Q: Which surface of the target does the binder cover?

A: The target is the response regulatory domain of the hybrid signal transduction protein dokA from Dictyostelium discoideum. The binder, a three-helix miniprotein of 73 residues, covers two of its helices and the adjoining loops. Nothing here has been made or assayed: structures and outcomes alike are computed.

Q: The target sequence is: YILVAEDNDINIKVVVRQLEKLGYTAIVGINGLKALEIIGSFPICLILLDCQMPQMDGFTCSTILRQIEPTGQRIPIIAMTANDSKDRCFEVGMDDYLSKPVRVDRLQKTLSDWI

The starting binder is: MSRLDMWIDREKEIMSKNPPDSHLYQIAKYLLYIKEIHKKLNNKEKYSKETVRELREELEKYRYKLSEVIAQL

Here is the predicted structure of the unmutated complex.
Amino acid sequence: YILVAEDNDINIKVVVRQLEKLGYTAIVGINGLKALEIIGSFPICLILLDCQMPQMDGFTCSTILRQIEPTGQRIPIIAMTANDSKDRCFEVGMDDYLSKPVRVDRLQKTLSDWI
Amino acid sequence: MSRLDMWIDREKEIMSKNPPDSHLYQIAKYLLYIKEIHKKLNNKEKYSKETVRELREELEKYRYKLSEVIAQL
Repeated sequence: YILVAEDNDINIKVVVRQLEKLGYTAIVGINGLKALEIIGSFPICLILLDCQMPQMDGFTCSTILRQIEPTGQRIPIIAMTANDSKDRCFEVGMDDYLSKPVRVDRLQKTLSDWI
Repeated sequence: MSRLDMWIDREKEIMSKNPPDSHLYQIAKYLLYIKEIHKKLNNKEKYSKETVRELREELEKYRYKLSEVIAQL
């Protein structure tokens, strides 16, 4: 499973459809709190994490995840960002990034690098 | 050991190593409680309708409490 943490309904639909075309099954968390709840309950192999979400942004979510994850259970976190936040993404323990709007060829390459 | 059990064990470890009033302790506590409720709801046919309803109410309570802790960060 790939966790998609995204609050925008249109962005969710686009990314989920792209993942399905690439042969992956997506689980959606509509905010960072739901993402934290899903991770332990499902076999998540990678997280696509929107940096800008209400209540808990992707940077806070990543920081918490890296503090609470079991040893040896590090899940790759790929930021979805609209701009130049790439240095901050790595500071909070994200592993890579995708510029929005997410293109299917870039998504496929990034997923192949981390899965 | 299941992946869920590994996450539960880590959350218990965090609670044993941190002060009860810390944000990290509280986050781990509420995530642990949510996971325990999900384990029970995955076997909901073993419980009365009233017990299932009570579990769902507790789940929403702990989700709300978790959201309150995150708002303080």

How do they meet?

A: The binder's first helix lies across the target's Ile39, Gly40, Pro43, Ile68 and Pro70. Its second meets Leu36, Glu37, Ile64 and Gln67, and its third reaches Leu33, Glu37 and Met56.

Q: What happens on changing the binder's leucine 4 to histidine and leucine 24 to glutamine?

A: Leu4, in the first helix, grazes target Gly40 and Ser41, while Leu24, in the second, rests against Gln67. The variant comes out behind in the prediction and is dropped. His4 hydrogen-bonds to the Gly40 backbone, but Gln24 finds no stable partner, and binder Ile27 leaves target Ile64. Lost packing may outweigh the new bond.

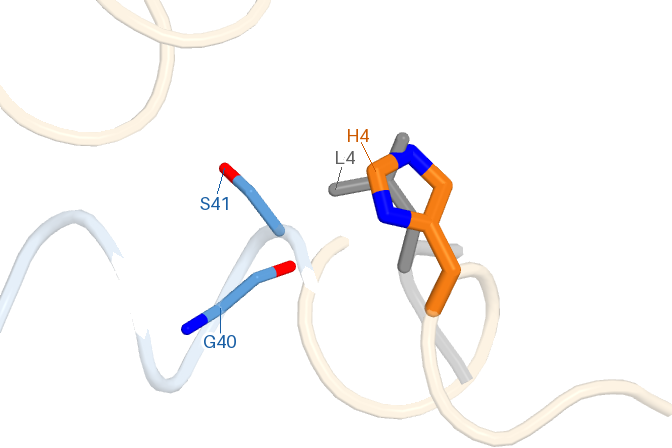
Leucine 4 to histidine beside target Gly40 and Ser41, with the old side chain gray, the new one orange and the target's residues blue. In every panel, a dashed line is a polar contact in that particular model; some don't hold up in repeat predictions, and the text doesn't count them.

Q: What about arginine 3 to glutamine with tryptophan 7 to tyrosine?

A: In the first helix, Arg3 touches target Pro43, and Trp7 nestles among Ile39, Gly40, Leu65, Ile68, Glu69 and Pro70. The pair outperforms the start in silico and becomes the best design so far. Gln3 hydrogen-bonds to the backbone of target Ile44, and Tyr7 keeps all the old partners except Leu65. The smaller side chains may let the helix settle more snugly.

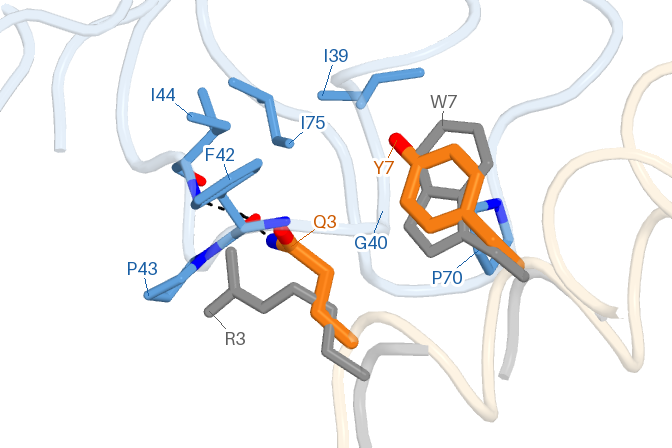
Tryptophan 7 to tyrosine and arginine 3 to glutamine, with target Ile39, Pro43, Ile44 and Pro70.

Q: And tyrosine 7 to isoleucine, histidine 38 to serine and isoleucine 70 to phenylalanine?

A: Tyr7 sits between target Ile39 and Pro70, His38 in the second helix hydrogen-bonds to target Glu37, and Ile70 in the third covers target Leu33 and Met56. The calculation strongly disfavors this variant. No reliable bound arrangement emerges, perhaps because contacts on all three helices change at once.

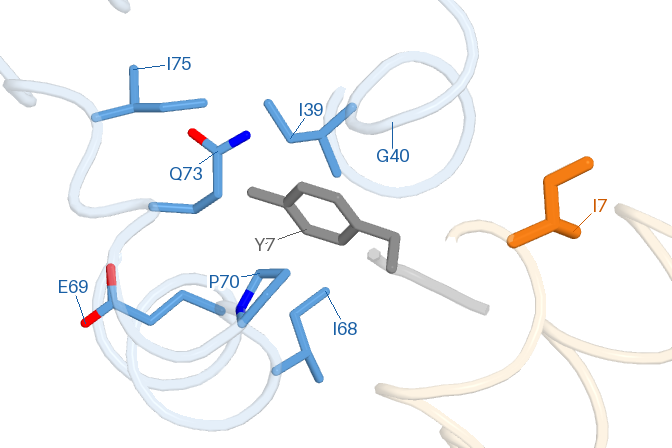
Tyrosine 7 to isoleucine, overlaid on the earlier pose, near target Ile39, Ile68 and Pro70.

Q: How do leucine 4 to isoleucine, isoleucine 34 to serine and arginine 63 to proline fare?

A: Leu4 now contacts target Gly40, Ile34 leans on target Glu37, and Arg63 forms a salt bridge with that glutamate. The result is far inferior by the score. Ile4 shifts to target Ser41, Ser34 still touches Glu37, and Pro63 meets target Leu33. The lost salt bridge and a proline within the third helix are plausible causes.

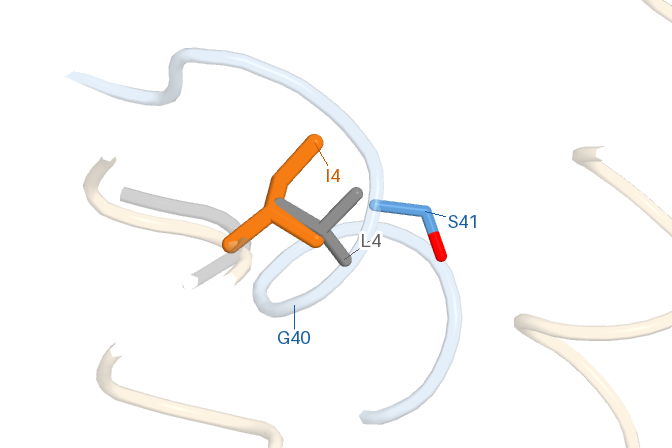
Leucine 4 to isoleucine next to target Gly40 and Ser41.

Q: What does glutamate 58 to aspartate do?

A: Glu58, in the third helix, has no lasting contact with the target. The prediction is essentially unchanged, so glutamate stays. Asp58 has no partner either and carries the same charge, which probably explains the tie.

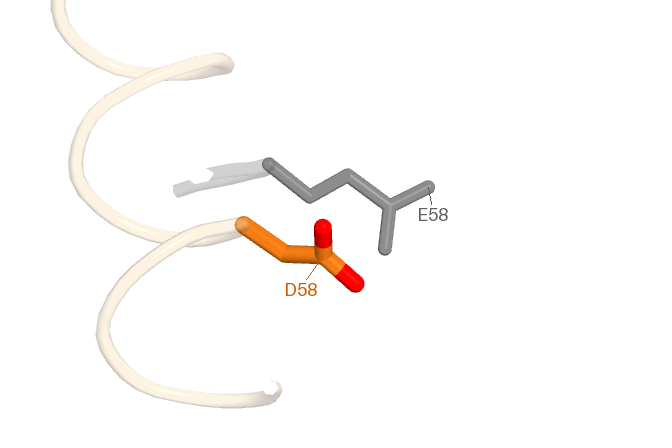
Glutamate 58 to aspartate, with no target residue near enough to draw.

Q: What of methionine 6 to glutamate, tyrosine 7 to histidine and lysine 35 to isoleucine?

A: Met6 lies against target Pro70 and Gln73, Tyr7 shares that proline, and Lys35 skims target Ile39 and Ser41. The predicted effect is strongly negative. The binder cannot be placed with confidence, possibly because a charge and a more polar ring suit this largely nonpolar patch poorly.

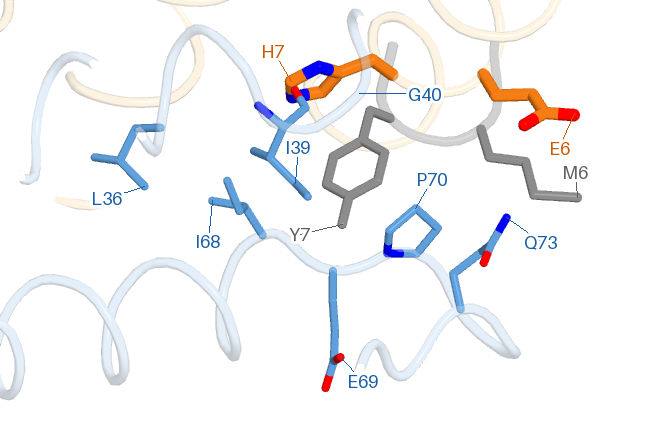
Tyrosine 7 to histidine and methionine 6 to glutamate, overlaid on the earlier pose, with target Ile39, Pro70 and Gln73.

Q: And methionine 6 to phenylalanine, glutamate 11 to tyrosine and lysine 35 to alanine?

A: Met6 and Lys35 sit as just described, and Glu11, in the first helix, has no regular partner on the target. This variant comes out ahead in the prediction, and all three substitutions are carried forward. Phe6 retains target Pro70 and Gln73, Ala35 hardly reaches the target, and Tyr11 settles onto target Ile68. Binder Gln3 trades its bond to Ile44 for bonds to the Ile39 and Phe42 backbones. Covering Ile68 with a ring may help, though that change is not isolated.

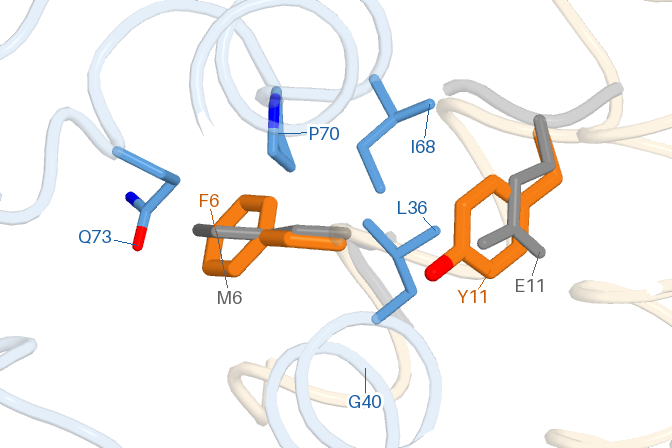
Methionine 6 to phenylalanine and glutamate 11 to tyrosine, with target Ile68, Pro70 and Gln73.

Q: What does tyrosine 7 to isoleucine do alone?

A: In the best design so far, Tyr7 touches target Ile39, Gly40, Ile68 and Pro70. The substitution underperforms by a wide margin in silico. Ile7 keeps only Gly40 and Pro70, suggesting that a short, branched side chain cannot span the site as the ring does.

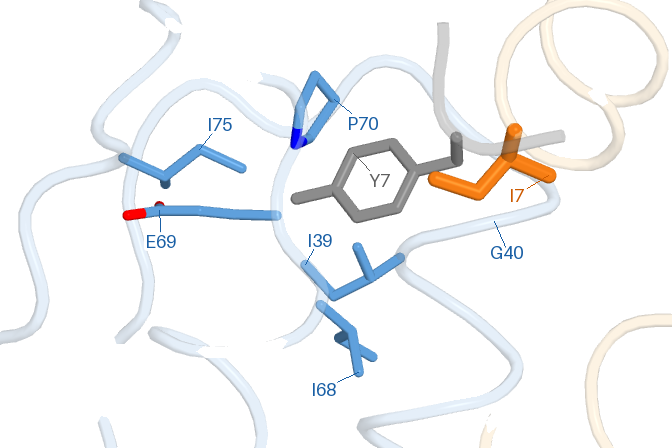
Tyrosine 7 to isoleucine among target Ile39, Gly40, Ile68 and Pro70.

Q: How about glutamine 3 to methionine with leucine 31 to aspartate?

A: Gln3 bonds to the target backbone at Ile39 and Phe42, and Leu31, in the second helix, presses against target Leu36 and Ile68. The pair is heavily disfavored by the calculation, which yields no dependable complex. Methionine's side chain cannot donate those hydrogen bonds, and aspartate would put a charge against nonpolar residues. Either could be responsible.

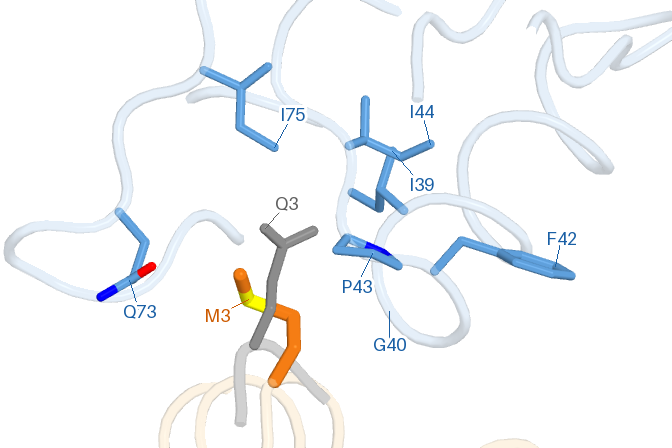
Glutamine 3 to methionine near target Ile39, Phe42, Pro43 and Ile44.

Q: What follows from leucine 4 to valine, leucine 31 to alanine and arginine 63 to asparagine?

A: Leu4 only brushes target Gly40 and Ser41, Leu31 touches target Leu36 and Ile68, and Arg63 pairs with target Glu37. The variant is inferior by the score. Val4 gains target Ser41 and Phe42, but Ala31 loses contact and Asn63 makes no salt bridge. Those losses probably outweigh the gain.

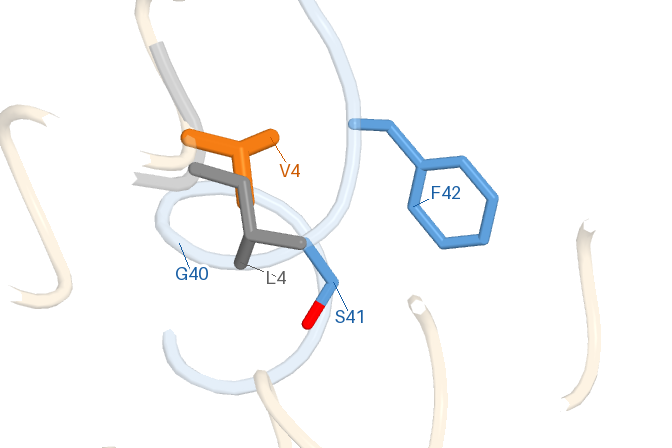
Leucine 4 to valine beside target Gly40, Ser41 and Phe42.

Q: And glutamine 3 to arginine with tyrosine 7 to tryptophan, restoring the starting residues?

A: Gln3 holds the target's Ile39 and Phe42 backbones, and Tyr7 spans Ile39 to Pro70. The reversal comes out far behind in the prediction. Arg3 bonds to the Phe42 backbone and Trp7 makes broad contact, but binder Arg10 and Tyr11 stop packing against target Ile68. The bulkier pair may displace its neighbors.

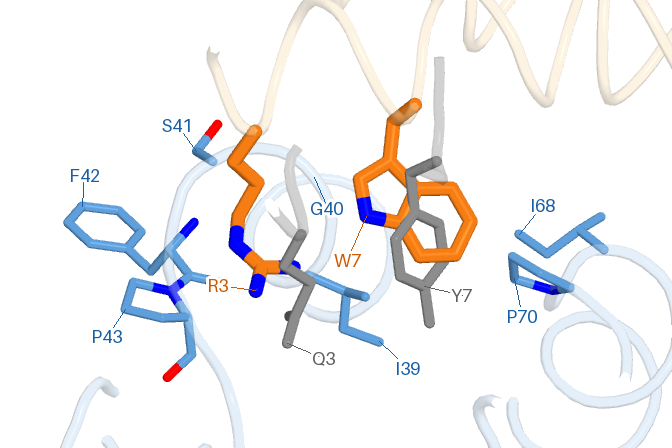
Tyrosine 7 to tryptophan and glutamine 3 to arginine, with target Ile39, Phe42, Ile68 and Pro70.

Q: What about leucine 73 to phenylalanine?

A: Leu73, at the binder's tail, lightly touches target Thr60 and Ile64. The predicted effect is negative. Phe73 does rest on Ile64, so the contacts do not explain the decline.

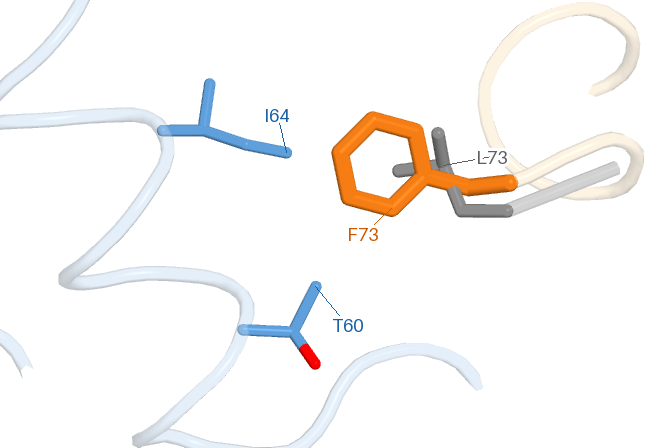
Leucine 73 to phenylalanine near target Thr60 and Ile64.

Q: How does histidine 38 to glutamine compare?

A: His38 hydrogen-bonds to target Glu37 and lies against both Glu37 and Ser41. Glutamine underperforms in silico. It hydrogen-bonds to both residues but loses the packing, so the ring's shape may matter more than an added bond.

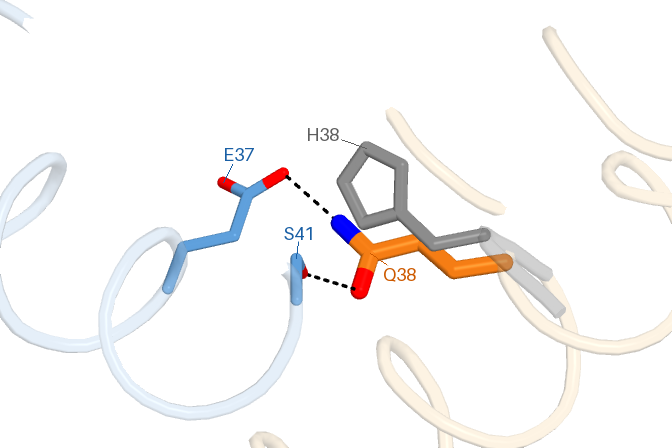
Histidine 38 to glutamine with target Glu37 and Ser41.

Q: And alanine 35 to arginine?

A: Ala35, in the second helix, scarcely reaches target Gly40 and Ser41. The two designs are about level by the score, and alanine stays. Arg35 bonds to the Gly40 backbone and touches Ser41, while binder Leu31 leaves target Ile68 and Gln3 switches backbone partners. Gains and losses may cancel.

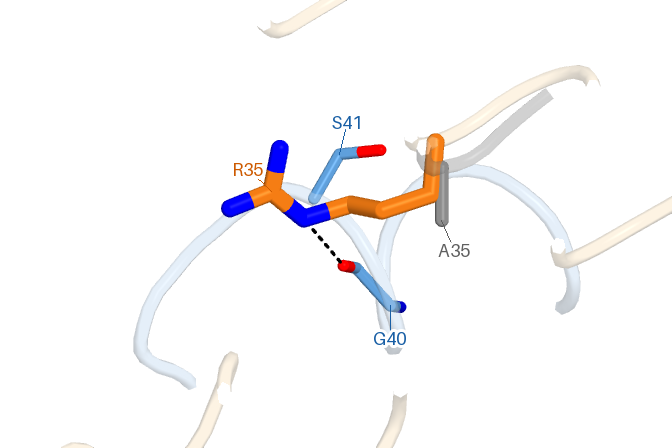
Alanine 35 to arginine beside target Gly40 and Ser41.

Q: What happens with leucine 4 to glutamine?

A: Leu4 still makes only glancing contact with target Gly40 and Ser41. The calculation favors this variant, making it the best design so far. Gln4 lies against Ser41, and binder Gln3 adds a bond to the target's Ile44 backbone while keeping its others. Isoleucine and valine also reach Ser41, in losing variants with other substitutions, so the benefit may lie in how the neighboring Gln3 is seated.

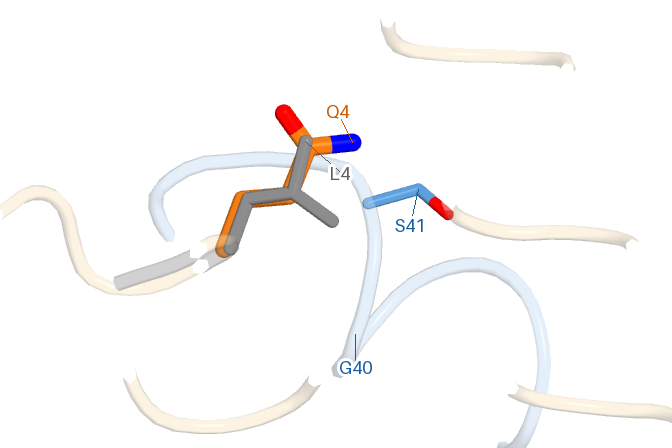
Leucine 4 to glutamine next to target Gly40 and Ser41.

Q: What about phenylalanine 6 to methionine?

A: Phe6 covers target Pro70 and Gln73. The predicted effect is roughly neutral, so phenylalanine remains. Met6 covers the same residues, although binder Gln3 lets go of target Ile44. Either nonpolar side chain seems adequate, which suggests that Phe6 contributes little to the earlier three-way gain.

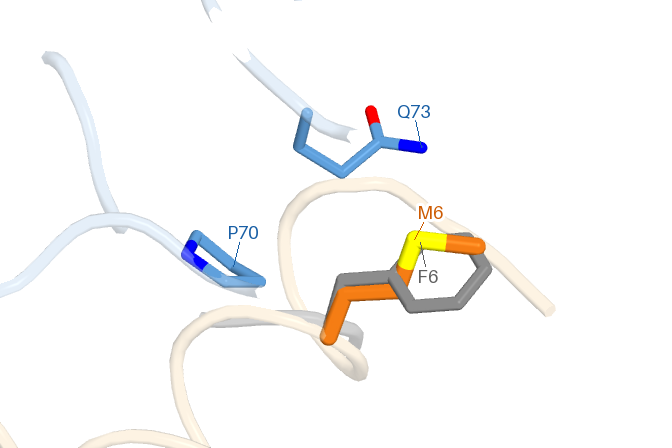
Phenylalanine 6 to methionine with target Pro70 and Gln73.

Q: And glutamine 3 to asparagine?

A: Gln3 bonds to the target backbone at Ile39, Phe42 and Ile44, and touches Pro43. Asparagine is disfavored by the calculation. It keeps the other partners but loses Ile44, plausibly because it is shorter. That explanation is incomplete, since the Met6 variant loses the same contact at no clear cost.

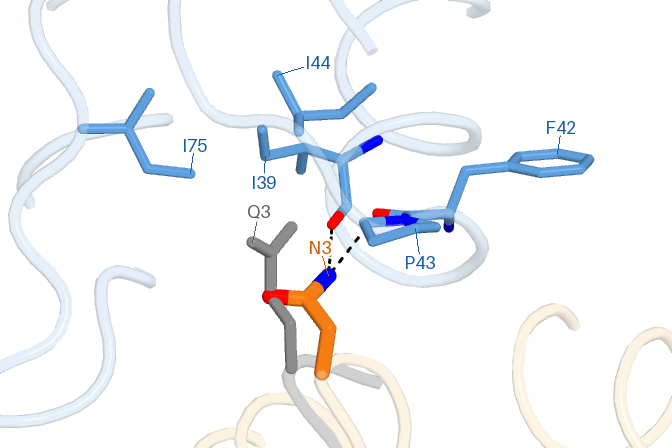
Glutamine 3 to asparagine among target Ile39, Phe42, Pro43 and Ile44.

Q: Which design is best overall?

A: The one carrying arginine 3 to glutamine, leucine 4 to glutamine, methionine 6 to phenylalanine, tryptophan 7 to tyrosine, glutamate 11 to tyrosine and lysine 35 to alanine. It is far superior to the start by the score, and its interface is predicted with confidence.

Its sequence is: MSQQDFYIDRYKEIMSKNPPDSHLYQIAKYLLYIAEIHKKLNNKEKYSKETVRELREELEKYRYKLSEVIAQL

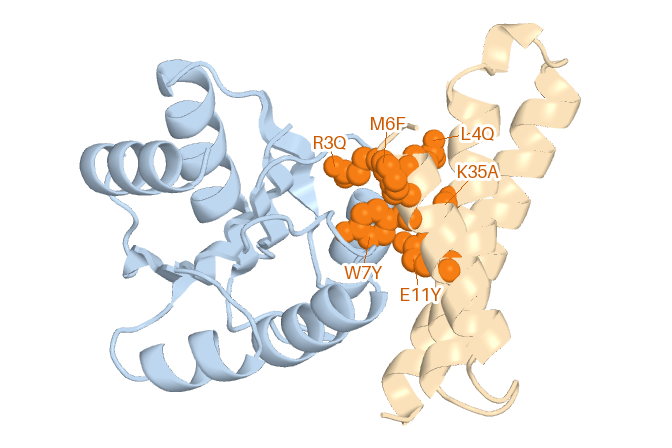
The whole final complex, with the target pale blue, the binder pale orange and side chains that differ from the start as orange spheres.

Q: What does this target want from a binder?

A: The predictions favor a first helix that combines backbone hydrogen bonding with aromatic packing. Glutamine at binder position 3 engages the target backbone at Ile39, Phe42 and Ile44, with another glutamine beside it at 4. Tyrosine at 7 spans target Ile39, Ile68 and Pro70, tyrosine at 11 appears to help cover Ile68, and either phenylalanine or methionine serves at 6.

On the other helices, they favor histidine over glutamine at 38, facing target Glu37. Nonpolar Leu31 and the salt-bridging Arg63 also look worth keeping in the binder, though that evidence comes from combined substitutions. Positions 35 and 58 tolerate the single changes tried.

The predictions argue against isoleucine at 7, asparagine at 3, phenylalanine at 73, and arginine at 3 together with tryptophan at 7. More tentatively, they discourage charges against the nonpolar patches and proline within a helix. An added contact alone is no guarantee of better predicted binding.